The target is a putative addiction module antidote protein from Alphaproteobacteria, or possibly one domain of it: MALETTRFDIQDHLKSRDEQVAYLEAALDEGDPSFIAVALGDIARARGVTKLAQEAGISRETIYKTFRQGGNPTLETISAVTKALGLKLALVAA

The starting binder is an antibody Fv: VH: QITLKESGPTLVKPTQTLTLTCTVSGFRMLFIGFHWIRQPPGKALEWLGVIYDDDQKDYNAAFMSRLTITKDNSKNQVVLTMNNMDPVDTATYYCARHFPNRPPFSYWGQGTLVTVSS VL: DIQMTQSPSSLSASVGDRVTITCKASQDISNKLAWYQQKPGKAPKLLIYDASYRKTGVPDRFSGSGYGTDFTFTISSLQPEDIATYFCQQEYKLPLTFGQGTKLEIK

Modelled complex:
């Protein structure tokens, strides 16, 4: 646990697609690409990194390296992971 | 657009109870923690407490005996109640949102002045 | 409680100057330190988090460094709009605590 300011264990709250989408929305609202990477990493751990890597057609190492604080996953990696999660990338006008 | 807005400004007499409401919009409250932080005139910010998504709470021990934080997700409101107000409690009070397991407050309310005097 | 000691308490500098502010934690807080800018009558604005990560939209002249107990905030070339109070915050442990602030003025 990198921060002791919360009692909330995120892994227990990322079971459903609605929860995963809500978490990604909150991360997007922070406005920093690294928060999106962290959020996808948290979802990957909740789903199972090995399973998600297999479904997305990417290595476990790619997930660990890019979906973390300071990570910068490629659009291809983000697309593969979100597709494996049953999600679709979209652009919304500001 | 994400907004947080504290009710007020408020004038309170010593010994009375302060109630502040933070009304939020532009985001879902799921996963989001809400904090109350105050700033006495000319002094450092003081963290008062947090209410988490699951309604658990942590309070600063210095205020714990007279502080209650609640929220109503259906009304998009986070409420601070502080008993037994004293002139030293005069400050600008802020609500702020916290993305879980991430550092600090990207979104703050504009703040509301609470004055405690006879 | 983790005490955050910030120095200097005030600073006067010219446009274009390099400005450095320090923050010391009373115990090891890893990289869990943020820097804020606060202008009079306004809520604090987050500039730096995790000691060195600049919030999106914050100009490149703002930077931070440090780990453990000693942290530094730098403005590489001071601009007129940077007049404000700057303060640090530890996010390592509850209760969250803040530095007393550094009031920055332009000569």
């Amino acid at each position: 646990m990198a921060l002791e300011t919360t009692r909330f264990d995120i892994q227990d709250h990322l079971k459903s697609r609605d929860e995963q989408v809500a978490y990604l929305e909150a991360a997007l609202d922070e406005g920093d690409p690294s928060f999106i990477a962290v959020a996808l990493g948290d979802i990957a751990r909740a789903r199972g990194v090995t399973k998600l890597a297999q479904e997305a057609g990417i290595s476990r190492e790619t997930i660990y390296k890019t979906f973390r604080q300071g990570g910068n996953p490629t659009l291809e990696t983000i697309s593969a992971v979100t597709k494996a999660l049953g999600l679709k990338l979209a652009l919304v006008a500001a | 657009q994400i907004t947080l807005k504290e009710s007020g400004p408020t004038l309170v007499k010593p010994t009375q109870t302060l109630t502040l409401t933070c009304t939020v919009s532009g985001f879902r409250m799921l996963f989001i923690g809400f904090h109350w932080i105050r700033q006495p005139p000319g002094k450092a910010l003081e963290w008062l407490g947090v209410i988490y998504d699951d309604d658990q709470k942590d309070y600063n021990a210095a205020f714990m005996s007279r502080l209650t934080i609640t929220k109503d997700n259906s009304k998009n409101q986070v409420v601070l109640t502080m008993n037994n107000m004293d002139p030293v409690d005069t400050a600008t009070y802020y609500c702020a949102r916290h993305f879980p397991n991430r550092p600090p407050f990207s979104y703050w309310g504009q703040g509301t002045l609470v004055t405690v005097s006879s | 409680d983790i005490q955050m000691t910030q120095s200097p308490s005030s600073l006067s500098a010219s446009v274009g100057d390099r400005v450095t502010i320090t923050c010391k934690a009373s115990q090891d807080i890893s990289n869990k330190l943020a820097w804020y800018q606060q202008k009079p009558g306004k809520a604090p604005k987050l500039l730096i988090y995790d000691a060195s990560y600049r919030k999106t939209g914050v100009p490149d002249r703002f930077s931070g460094s440090g780990y453990g107990t000693d942290f530094t905030f730098t403005i590489s070339s001071l601009q007129p709009e940077d007049i404000a109070t700057y303060f640090c915050q530890q996010e390592y442990k509850l209760p969250l605590t803040f530095g007393q602030g550094t009031k920055l003025e332009i000569k």

Antibody residues carry HC or LC for the heavy or light chain, and all others belong to the target. Numbering runs sequentially along each chain. All structures and outcomes here are computed predictions, with no affinity measurement behind them.

The site combines a loop around R7 and F8 with a helical surface of nonpolar and acidic residues. HC F31 nestles among F8, I10, L14, Y23 and their neighbours, while HC R28 pairs with D18 and E25, and HC R97 with E30. The starting binder is the first parent, and a variant replaces the parent only by improving on it.

## Variant 1: three loops

HC R28F in CDR-H1, HC F99Y and HC R102Y in CDR-H3, and LC L94F in CDR-L3 together have a negative predicted effect. No reliable pose emerges. Phenylalanine cannot make the salt bridges of HC R28 to D18 and E25, a plausible cost, but any of the four mutations could be responsible.

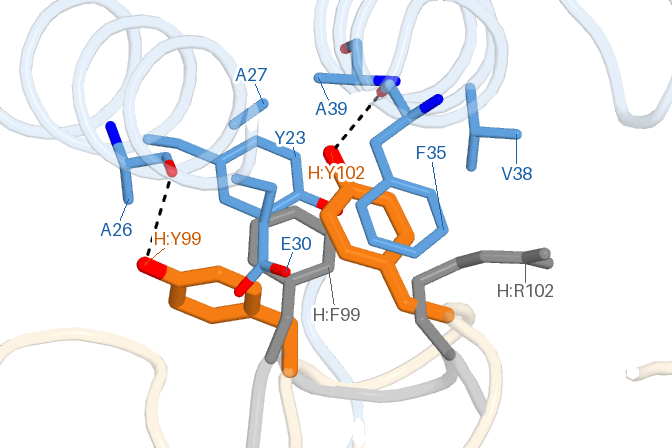
HC F99Y and HC R102Y near Y23, E30 and F35, with old side chains gray, new ones orange and target residues blue. These views use one predicted model apiece and draw its polar contacts as dashes; the description keeps to bonds found in a majority of the models.

## Variant 2: the end of CDR-H3

For HC Y107K alone, the predicted effect is negative. The parent's tyrosine lies against D29 and hydrogen-bonds to its backbone. The variant cannot be placed with confidence, but a positive charge beside this acid seems a poor substitute for the ring's broad surface.

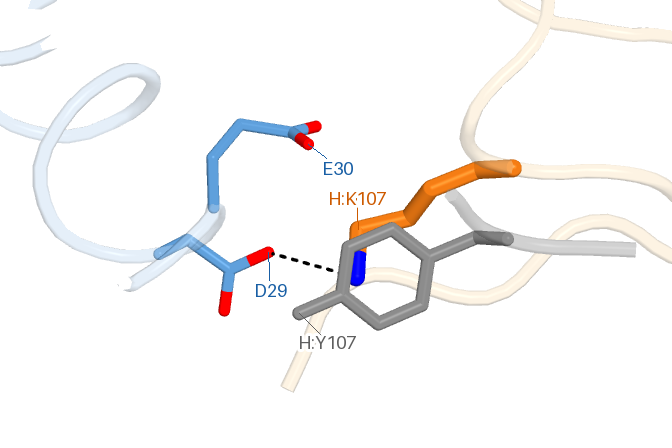
HC Y107K beside D29 and E30.

## Variant 3: both CDR3 loops

Pairing HC F99W with LC Y92R is predicted to be neutral. Tryptophan keeps the contacts with Y23, A26, A27 and E30 and extends to F35 and A39. LC R92 retains the backbone hydrogen bond to E4 and adds a bond to the A2 backbone, while LC K93 gains a salt bridge to E4. The contacts do not explain why these additions bring no benefit.

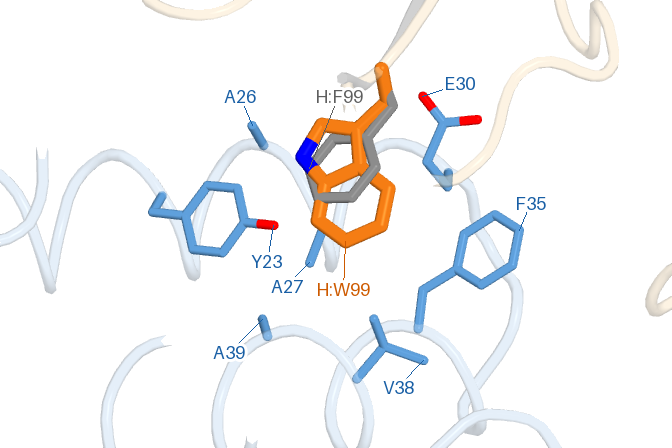
HC F99W among Y23, A26, A27, E30, F35 and A39.

## Variant 4: CDR-H1 and the contacts near E30

With HC R28L, HC F31I, HC R97S and LC T56V, the predicted effect is strongly negative, and the pose is uncertain. The set removes the arginines paired with D18, E25 and E30, the ring beside I10 and L14, and the CDR-L2 threonine bonded to the G31 backbone. Both charge pairing and nonpolar fit probably suffer.

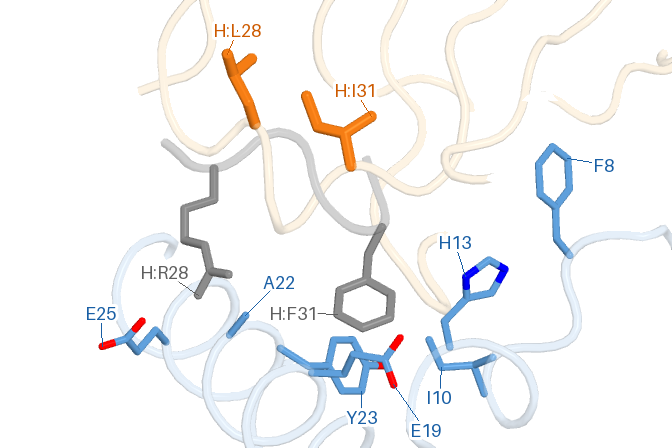
HC F31I and HC R28L with F8, I10, H13, Y23 and E25.

## Variant 5: charge in CDR-H1 and CDR-L3

HC R28Q and LC Y92D leave the prediction essentially unchanged. Glutamine exchanges the salt bridges to D18 and E25 for a hydrogen bond to E25. LC D92 loses the backbone bond to E4 and only grazes A2 and L3. The charge of HC R28 thus appears dispensable, at least when a polar partner for E25 remains.

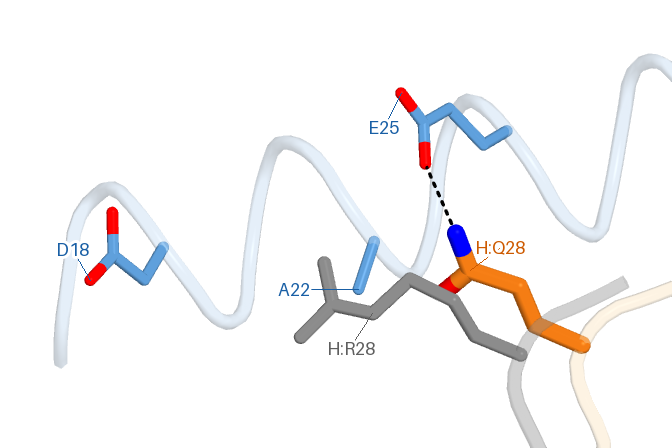
HC R28Q facing D18, A22 and E25.

## Variant 6: CDR-H2 and the light chain

The combination of HC Y52W, LC K32M, LC Y49F and LC Y53Q has a neutral predicted effect. HC W52 keeps contact with R7 but loses T6, and LC M32 still meets L3. In the framework, LC F49 stays against F35 but lacks the hydroxyl that bonded to D32 and S34, while LC Q53 lets go of Q69. These light-chain polar contacts seem to matter little.

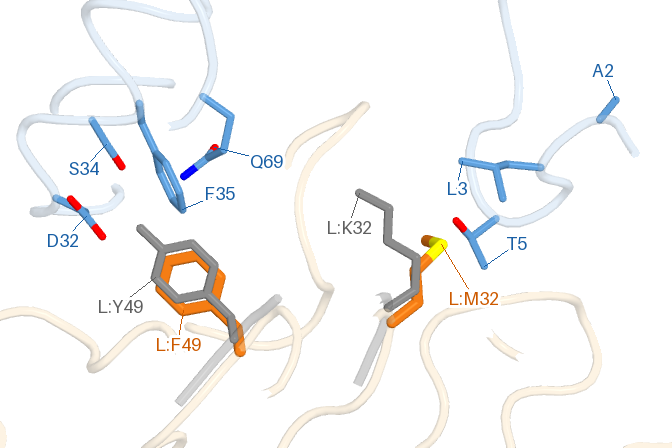
LC Y49F and LC K32M with L3, D32, S34 and F35.

## Variant 7: smaller side chains

HC Y52N, HC R97G, LC Y49E and LC E91D give a strongly negative predicted effect. With no dependable pose, the causes can only be inferred. The rings against R7 and F35 disappear, as does the salt bridge to E30, and LC E49 may be repelled by D32.

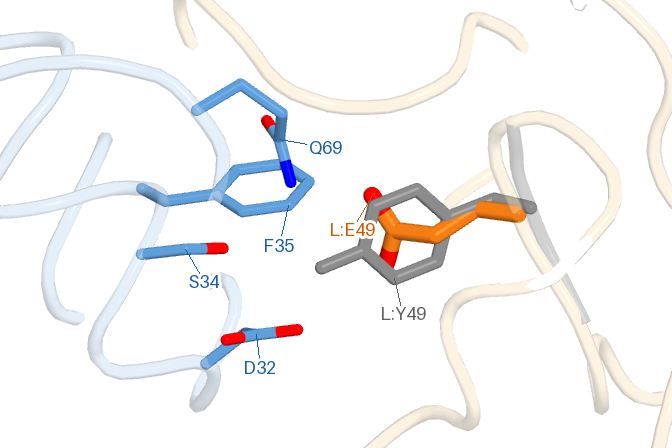
LC Y49E, overlaid on the parent's pose, near D32, S34 and F35.

## Variant 8: the middle of CDR-H3

The single mutation HC R102Q is neutral in the prediction. Glutamine preserves the contact with F35 and the hydrogen bond to Q69, and also reaches V38. Elsewhere, CDR-H3 gains hydrogen bonds as CDR-H1 loses some packing. This position apparently does not need a charge.

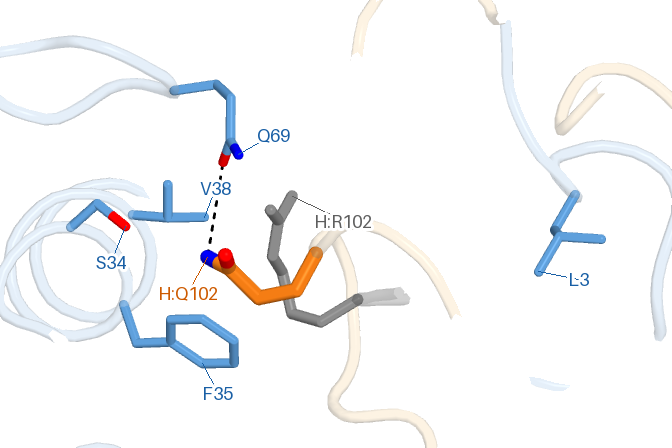
HC R102Q with F35, V38 and Q69.

## Variant 9: two aromatic positions

When HC F31Y accompanies HC Y107R, the predicted effect is negative. HC Y31 retains only A22 and Y23 from the phenylalanine's broad patch, suggesting that a hydroxyl suits this largely nonpolar spot poorly. HC R107 keeps the backbone hydrogen bond to D29 but trades packing for a salt bridge, and CDR-H2 loses packing against T6 and R7. Either mutation could be costly, and the arginine recalls the lysine of variant 2.

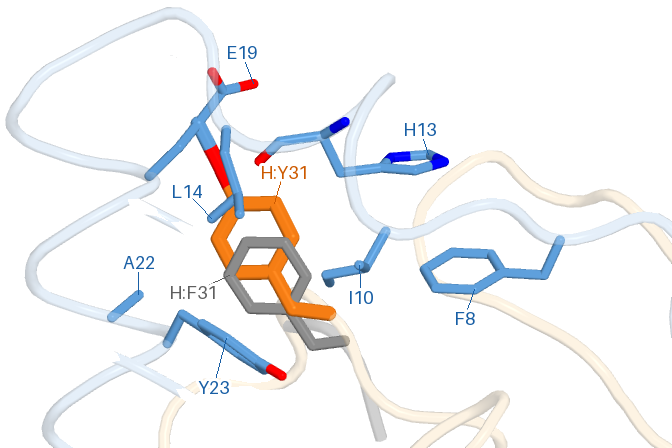
HC F31Y near F8, I10, L14, A22 and Y23.

## Variant 10: two acids by the target loop

HC D58Y with LC E91W makes no appreciable predicted difference. The tyrosine gives up the salt bridge to R7 and finds no lasting partner, and HC Y52 loses its packing against T6 and R7. The backbone of LC W91 bonds to T5, which may compensate, or the lost contacts may be worth little.

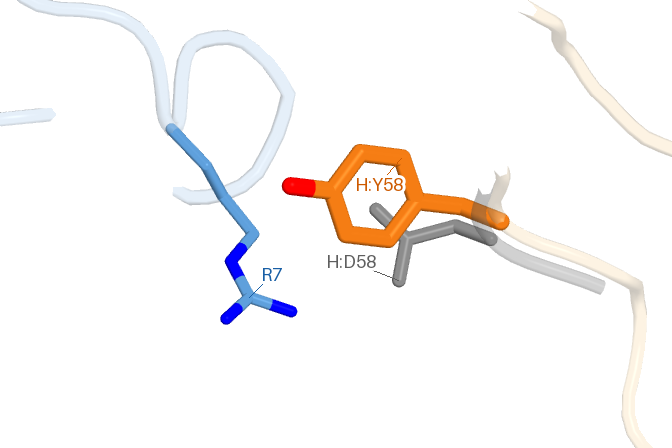
HC D58Y beside R7.

## Variant 11: opposite F8

For HC D53F in CDR-H2, the predicted effect is positive. The aspartate touches only F8, whereas phenylalanine spans F8 and H13. Nearby, HC F31 relinquishes F8 and HC Q56 meets R7. A ring probably suits these aromatic neighbours better than a carboxylate, which is costly to shield from water. This variant becomes the parent.

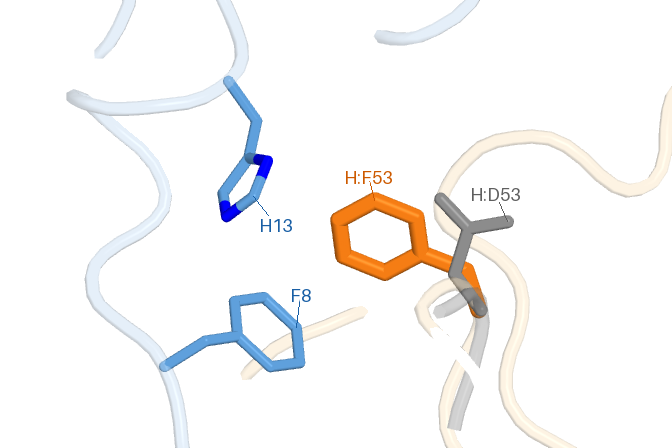
HC D53F with F8 and H13.

## Variant 12: CDR-H3 against the helices

HC F99L and HC R102Y together have a positive predicted effect. Leucine keeps the contacts with Y23, A26, A27 and E30. HC Y102 abandons Q69, settles against Y23, A27, E30, F35 and V38, and hydrogen-bonds to Y23 and the A39 backbone.

Tyrosine can cover nonpolar surface while satisfying polar groups, yet the same mutation is part of the unfavorable variant 1. The smaller leucine may make room for it here, though neither mutation is tested alone. Both pass into the new parent.

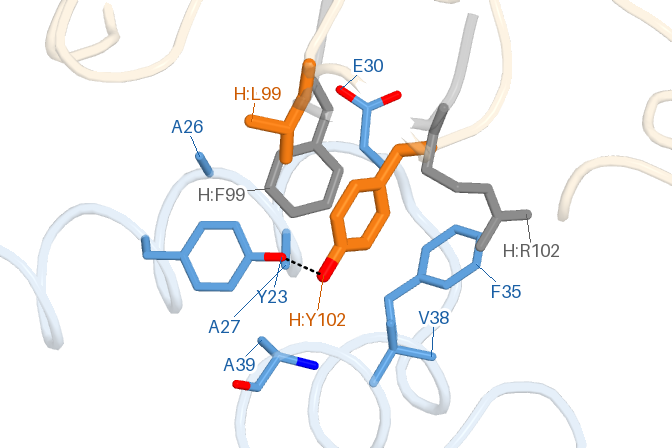
HC R102Y and HC F99L among Y23, A27, E30, F35, V38 and A39.

## Variant 13: opposite R7

The predicted effect of HC Q56D in CDR-H2 is neutral, so the parent keeps glutamine. Packing against R7 gives way to a salt bridge, whose attraction may only repay the cost of stripping water from both charges.

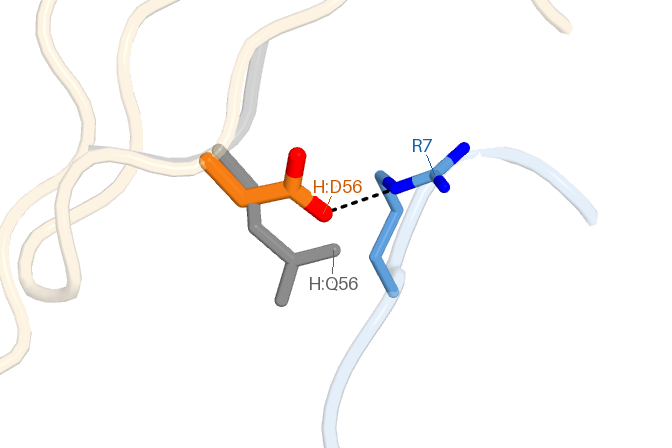
HC Q56D facing R7.

## Variant 14: along CDR-H3

Combining HC H98D, HC P100Q, HC Y102L and HC P103L has a strongly negative predicted effect. The pose shifts, and HC L102 merely brushes R7, leaving the tyrosine's site on the helices. HC Q100 trades T6 and F8 for hydrogen bonds to Y23 and D42, while HC D98 and HC L103 make no persistent contact. Beyond the loss of the ring, removing two prolines may loosen the loop. The parent stands.

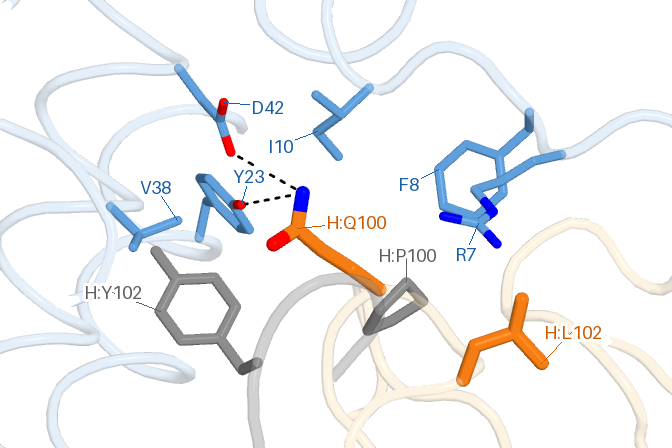
HC Y102L and HC P100Q near R7, F8, Y23 and D42, with the parent overlaid on the new pose.

## Variant 15: near the target loop and E30

With HC Y52W, HC N101G, HC S106T and LC K55R, the predicted effect is positive. HC W52 gives up a hydrogen bond to the T5 backbone but lies along T5, T6, R7 and F8. HC T106 keeps the hydrogen bond to E30 and adds packing, plausibly through its methyl group. The other two positions make little contact before or after.

Tryptophan cannot take sole credit, since it also appears in the neutral variant 6, where it packs only against R7. All four mutations are carried forward.

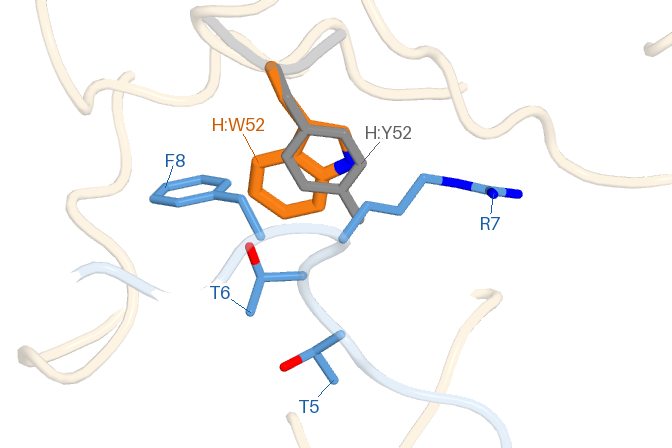
HC Y52W alongside T5, T6, R7 and F8.

## Variant 16: opposite E30 and F35

HC R97H plus HC P103T produces a strongly negative predicted effect, with no trustworthy pose. Histidine, shorter and mostly uncharged, is unlikely to reproduce the arginine's bonds to E30 and the A26 backbone. Replacing the proline against F35 may also reshape CDR-H3. Neither mutation is kept.

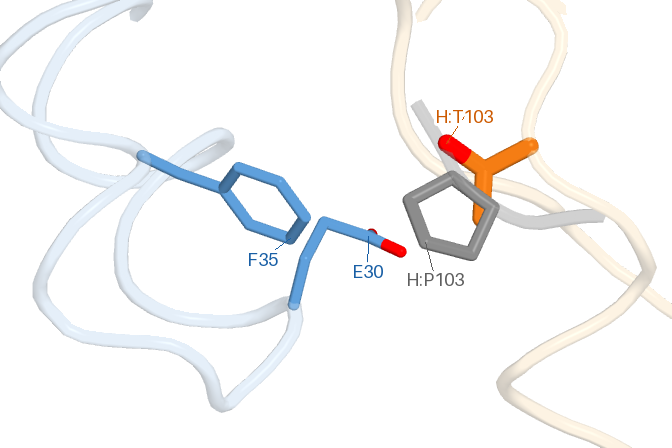
HC P103T, overlaid on the parent's pose, near E30 and F35.

## What the target favors

Variant 15 is the best design, with a strongly positive predicted effect relative to the start. It carries HC Y52W, HC D53F, HC F99L, HC N101G, HC R102Y, HC S106T and LC K55R: VH: QITLKESGPTLVKPTQTLTLTCTVSGFRMLFIGFHWIRQPPGKALEWLGVIWFDDQKDYNAAFMSRLTITKDNSKNQVVLTMNNMDPVDTATYYCARHLPGYPPFTYWGQGTLVTVSS VL: DIQMTQSPSSLSASVGDRVTITCKASQDISNKLAWYQQKPGKAPKLLIYDASYRRTGVPDRFSGSGYGTDFTFTISSLQPEDIATYFCQQEYKLPLTFGQGTKLEIK

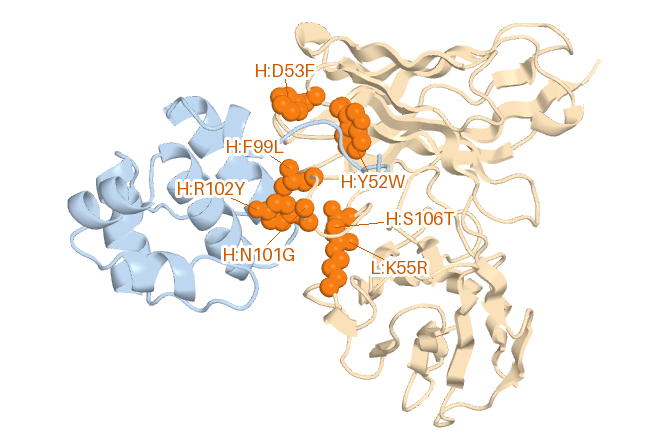
The final complex, with the target pale blue, the binder pale orange and side chains that differ from the start as orange spheres.

The predictions favor an interface carried by heavy-chain aromatics: HC F31 against I10, L14 and Y23, HC W52 along T5 to F8, HC F53 against F8 and H13, and HC Y102 between Y23 and F35, with HC L99 alongside. Only HC D53F shows its benefit in isolation. Around D29 and E30, the favored arrangement is the charge of HC R97, the small hydroxyl-bearing HC T106 and the ring of HC Y107.

Every variant that replaces HC R97, HC F31 or the prolines HC P100 and HC P103 is predicted to do worse, although always alongside other mutations. The predictions also discourage a basic side chain in place of HC Y107. They tolerate several light-chain changes and give little reward for extra salt bridges, favoring instead well-fitted rings around a preserved arginine anchor at E30.